Mutating a nanobody against a VapC family toxin

A cysteine on a helix, surrounded by acidic and hydrophobic side chains, marks this site on a type II toxin-antitoxin system VapC family toxin from Rhizobiaceae. Every structure and binding outcome here is computed, with nothing measured.

Target: MFLLSTQALMDIICENPDVTGWIRPVPAQNIHASVVSVAHVQAEILATPLEEGREVMDLALRAFVSFARRNNALELFDEGAGAVFSRIAPRDLQVDGDEDLGDMSRMVVATAIDRNLVLIEGSQPYHGQIDGLRVEDPYR

Starting nanobody: QVQLVESGGGLVQAGGSLRLSCAASGFRLRVAFMAWYRQAPGKEREWVAAIFAGGSTTKYADSVKGRFTISRDNAKNTVYLQMNSLKPEDTAVYYCYVLFTSGYWGQGTQVTVSA

A model of the two together, with the target as the first chain:
Amino acid sequence: MFLLSTQALMDIICENPDVTGWIRPVPAQNIHASVVSVAHVQAEILATPLEEGREVMDLALRAFVSFARRNNALELFDEGAGAVFSRIAPRDLQVDGDEDLGDMSRMVVATAIDRNLVLIEGSQPYHGQIDGLRVEDPYR
Amino acid sequence: QVQLVESGGGLVQAGGSLRLSCAASGFRLRVAFMAWYRQAPGKEREWVAAIFAGGSTTKYADSVKGRFTISRDNAKNTVYLQMNSLKPEDTAVYYCYVLFTSGYWGQGTQVTVSA
């Protein structure tokens, strides 16, 4: 079972062919998303100026969330994920460009570890720094 | 670090054409959504055109439909705006917007259409 990173969720909403092609053979009920990623994507859609582009993205996100909820594939950030988060929050976890992994992304990673889900994310330096994190790269 | 650089603006006579470009650097993956906005003096910034990562979904404001064409080169994370049949009302600063995980704005390029 898989958990979308925030970027992978955004890419699905915006019809990125790398991610949509990767997902096609996967049973849809096996694609999970964190409420943290959904909140992030929703906030960015709302921050997009009010035009037709925003409406298309909003409809796509609502359809995705509705399907994920019906299939018990919408992951909450609960006490279990919180415990994992507290262990990784103070660490130096590197992303491309010599930057540190942000707190919202750490919450998604913590959820993947706690739920034993394979994170769907483009390859990043921090992926090798965390024991128990499994990752699948849809961007090859 | 992330940078958006608009180019191709300038002064043109009514009925003329310009092609704007916006190169989005600092992203190792293709950006999810790219758009053009414009702001005329004393007016609010308004949306002009948008294109999704797939390249087949394009949207235009009614005021530019049929005259402007948006396109993108995903290998370069670059978006283009071909502006034909320009009118004095198209005079504005044109801003590139890209959406990756977060939204980013360019600094703008001036387009001036003289009568």

Numbering runs sequentially along each chain, with no antibody scheme. Mutations are always in the nanobody, and each candidate is compared with the baseline, the best design so far.

1. The first candidate changes CDR1: L to F at position 29, A to M at 32 and F to Q at 33. The old residues touch target Y139, C14, and G53 and M57, respectively. Predicted binding is weaker, with no reliable pose. Crowding or lost hydrophobic contact could be responsible, but the mutations cannot be separated.

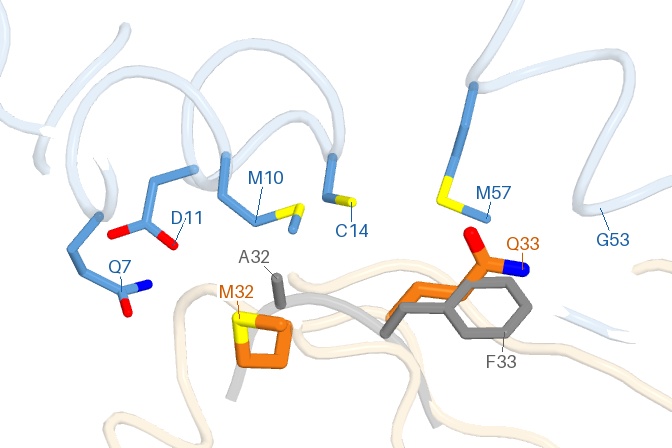
Mutations at 32 and 33 overlaid on the baseline pose near target C14 and M57, with old side chains gray, new ones orange and target residues blue. These views use one predicted model apiece and draw its polar contacts as dashes; the text counts only contacts that most of the models share.

2. Next come R to G at position 28 (CDR1) and Y to I at 97 (CDR3). R28 forms a salt bridge with target D96 and hydrogen-bonds to the target's S123 backbone, while Y97 only grazes target T48. The result is a predicted loss and an uncertain pose. Glycine cannot replace those arginine interactions, though either mutation may contribute.

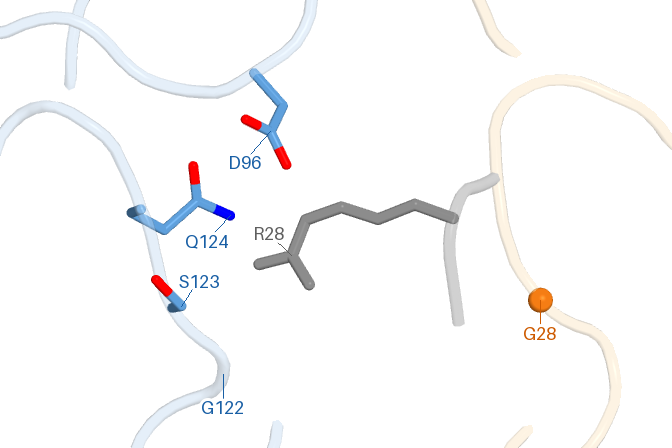
R to G at 28, overlaid on the baseline pose beside target D96 and S123.

3. This candidate has L to Y at position 29, which touches target Y139, and F to R at 100 (CDR3), which touches target Q7. The modelled interaction gets stronger, and both mutations enter the baseline. Y29 adds contact with target G122 and a hydrogen bond to the S123 backbone. R100 keeps Q7 and forms a salt bridge with target D11. Both plausibly suit their polar surroundings.

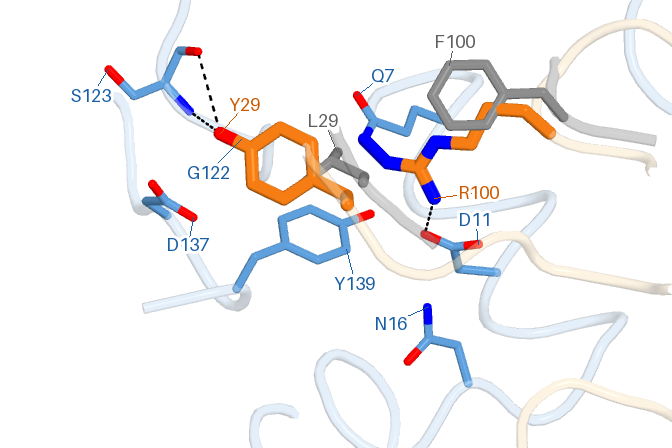
Mutations at 29 and 100 with target Q7, D11, S123 and Y139.

4. Each CDR changes: F to Y at position 33, F to L at 52 and T to Y at 101. In this baseline F33 touches target L50, F52 lies against target C14, V56 and M57, and T101 brushes target Q7 and its surroundings. The predicted gain is large, and all three are kept. Y33 contacts target T48, V56 and M57 and hydrogen-bonds to the G53 backbone. L52 meets target C14, E15 and V56, and Y101 rests on and hydrogen-bonds to target Q7. The tyrosines may help by combining broad rings with polar tips, although credit belongs to the set.

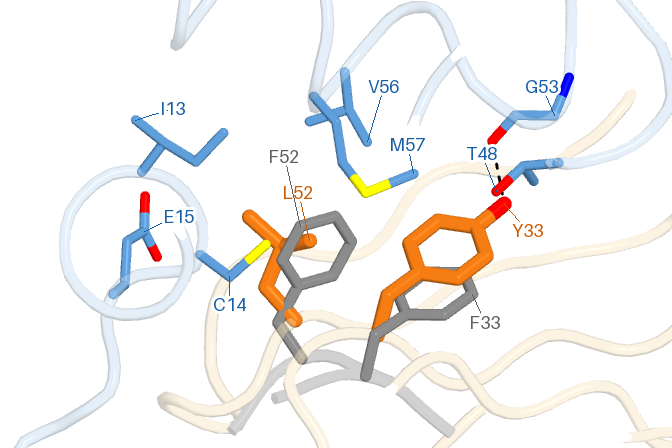
Mutations at 33 and 52 among target C14, G53, V56 and M57.

5. L to R at position 52 alters the residue against target C14, E15 and V56, and R to Y at 100 alters the partner of target D11. Predicted binding is far weaker, and no dependable pose emerges. Putting a charge on a largely nonpolar patch while removing a salt bridge is a likely explanation.

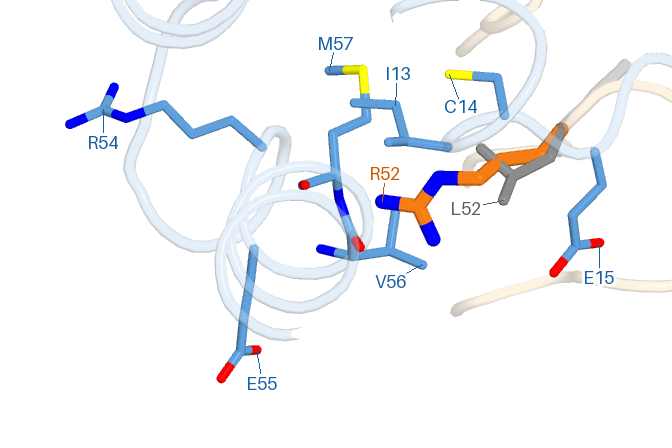
L to R at 52, overlaid on the baseline pose near target C14 and V56.

6. Here the mutations are Y to V at position 33 and S to H at 102. Y33 spans target T48, G53, V56 and M57, whereas S102 has no consistent partner. The pair is expected to hurt badly. V33 only skims target C14 and M57, and H102 hardly reaches target E44. Valine is probably too short to replace the ring.

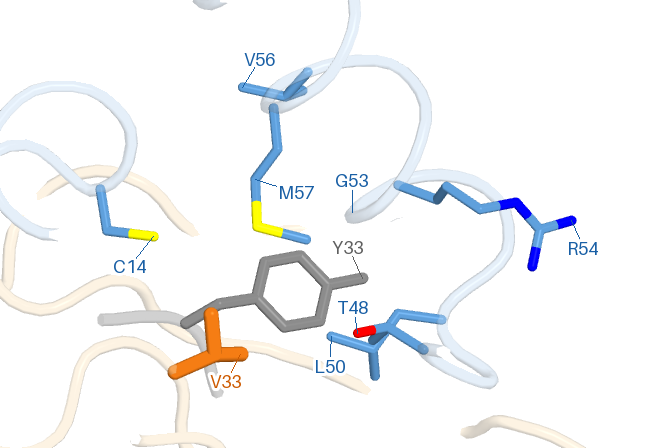
Y to V at 33 with target T48, G53 and M57.

7. This candidate pairs L to I at position 52, beside target C14, E15 and V56, with Y to F at 101, which hydrogen-bonds to target Q7. A large predicted loss follows, without a trustworthy pose. Isoleucine branches nearer the backbone and phenylalanine lacks the hydroxyl, but which difference matters is unresolved.

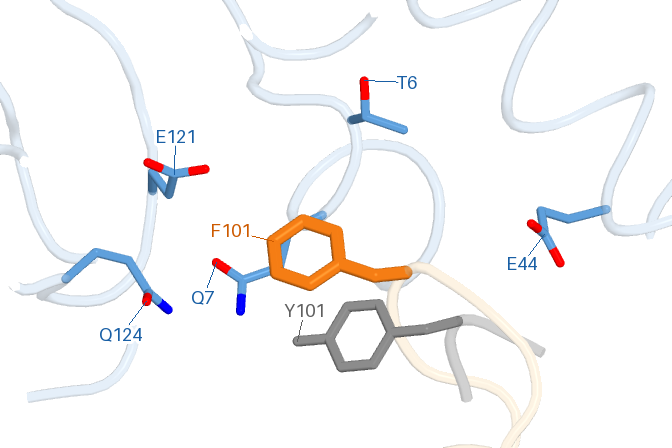
Y to F at 101 near target Q7 and E44.

8. The only mutation is A to G at position 53 (CDR2). A53 touches target N16 and makes a backbone-to-backbone hydrogen bond with target C14. The modelled interaction gets much weaker. That bond survives, but the glycine no longer touches N16, and nanobody Y33 loses target T48 and its bond to target G53. The methyl group may provide packing while restraining the loop.

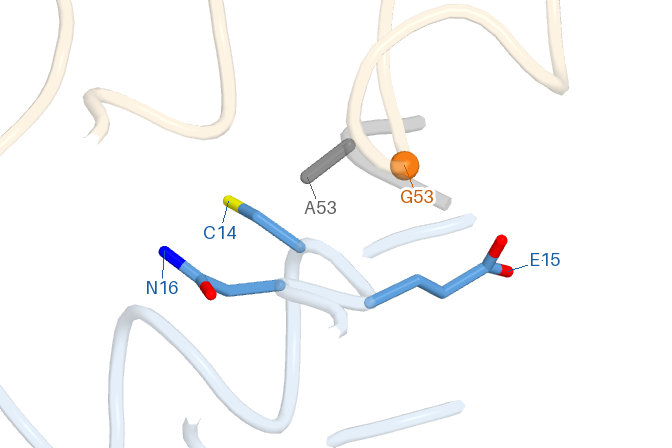
A to G at 53 beside target C14, E15 and N16.

9. CDR3 receives Y to F at position 97 and L to I at 99. Y97 now hydrogen-bonds to target T48 and lies against T48 and P49, while L99 touches target M57. Predicted binding is much weaker. I99 retains M57, but F97 loses both the hydrogen bond and P49. This points toward the hydroxyl without isolating it.

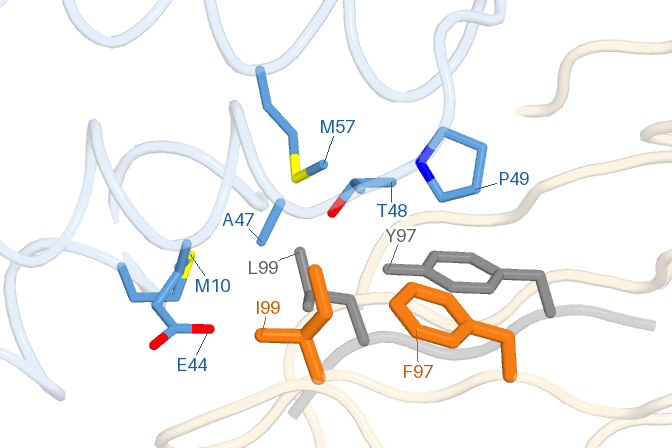
Mutations at 97 and 99 with target T48, P49 and M57.

10. A to P at position 32 changes a small residue resting on target M10 and C14. This gives a predicted gain and joins the baseline. P32 keeps the same partners. Elsewhere, nanobody L99 picks up target E44 and Y101 loses its hydrogen bond to target Q7. The contacts do not clearly explain the gain; proline may stiffen CDR1 in a suitable shape.

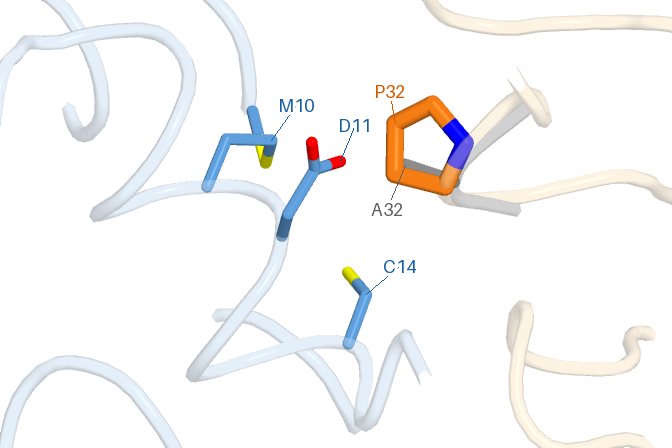
A to P at 32 beside target M10 and C14.

11. This candidate combines Y to R at position 29, A to W at 53 and Y to N at 97. The old residues contact target G122 and Y139, C14 and N16, and T48 and P49, respectively. The modelled interaction gets far weaker and the pose is uncertain. Losing the aromatic rings could matter, as could bulk next to a close backbone contact.

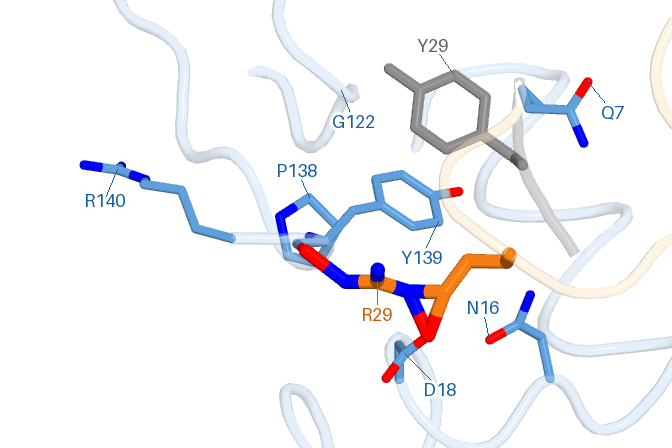
Y to R at 29 near target G122 and Y139.

12. Y to Q at position 97 alone replaces the tyrosine that sits on target T48 and P49 and hydrogen-bonds to T48. The predicted loss is large, with no convincing pose. Glutamine can also hydrogen-bond, so polarity alone seems insufficient. Tyrosine's reach and flat ring probably matter too.

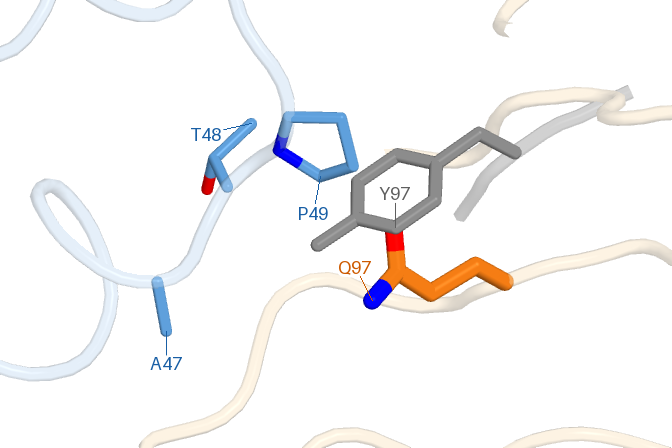
Y to Q at 97 beside target T48 and P49.

13. The mutations are R to H at position 28, L to A at 99 and R to S at 100. The arginines pair with target D96 and D11, and L99 touches target E44 and M57. Predicted binding is far weaker, and the nanobody cannot be placed reliably. Shorter side chains likely give up both charge pairing and packing.

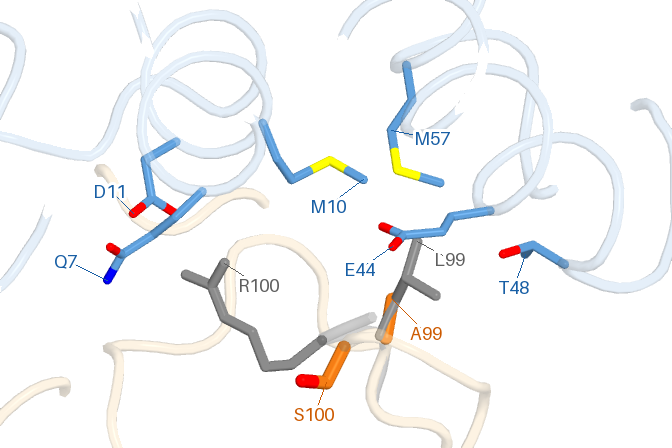
Mutations at 99 and 100, overlaid on the baseline pose near target D11 and M57.

14. This candidate carries R to S at position 28, G to A at 54 and L to K at 99. R28 pairs with target D96, G54 bonds backbone to backbone with target E15, and L99 contacts target E44 and M57. Together the mutations are expected to hurt greatly, and no credible pose results. A missing salt bridge, a strained CDR2 turn or a charge beside methionine could each contribute.

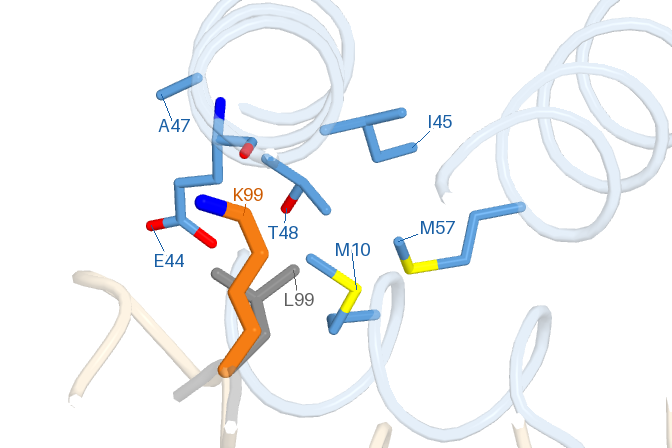
L to K at 99, overlaid on the baseline pose near target E44 and M57.

15. Y to V at position 33 is combined with L to Y at 99. Y33 touches target T48 and M57 and bonds to the G53 backbone, and L99 touches target E44 and M57. The outcome is a large predicted loss. V33 makes only glancing contacts, Y99 trades target M57 for M10, and nanobody Y97 loses its bond to target T48. As in candidate 6, valine seems to underfill the site, though it is never tested alone.

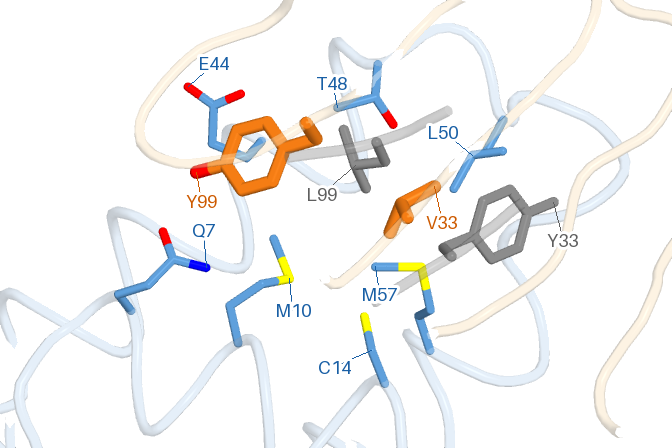
Mutations at 33 and 99 with target M10, E44, T48 and M57.

The best design is candidate 10, which carries Y29, P32, Y33, L52, R100 and Y101. It has a confident modelled interface and far stronger predicted binding than the start.

Final nanobody: QVQLVESGGGLVQAGGSLRLSCAASGFRYRVPYMAWYRQAPGKEREWVAAILAGGSTTKYADSVKGRFTISRDNAKNTVYLQMNSLKPEDTAVYYCYVLRYSGYWGQGTQVTVSA

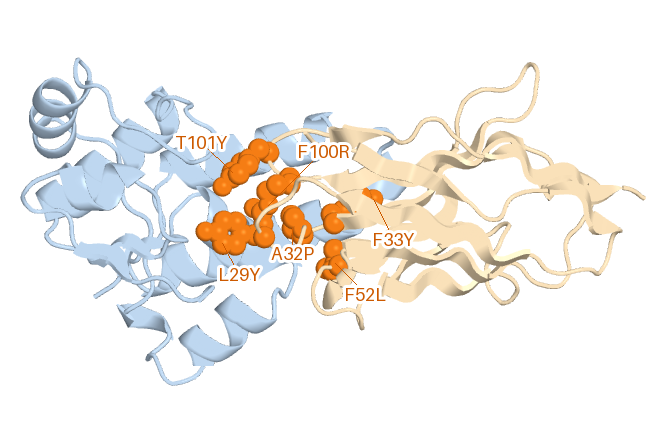
The final complex, with the target pale blue, the nanobody pale orange and side chains that differ from the start as orange spheres.

The predictions favor compact nonpolar residues around target M10, C14, V56 and M57, supplied by nanobody P32, L52 and L99. They favor tyrosines at nanobody positions 33 and 97, where a ring can pack while its hydroxyl reaches target G53 or T48, with further tyrosines at 29 and 101 against target Y139 and Q7. Nanobody R28, R30 and R100 match target D96, D18 and D11, while A53 and G54 lay the CDR2 backbone against target C14 and E15.

Single mutations support proline at nanobody position 32 and argue against glycine at 53 and glutamine at 97. Combined mutations suggest, less firmly, avoiding a smaller residue at 33, a charge at 52 or 99, and the loss of arginine at 28 or 100. Even swapping leucine for isoleucine or tyrosine for phenylalanine deserves caution here.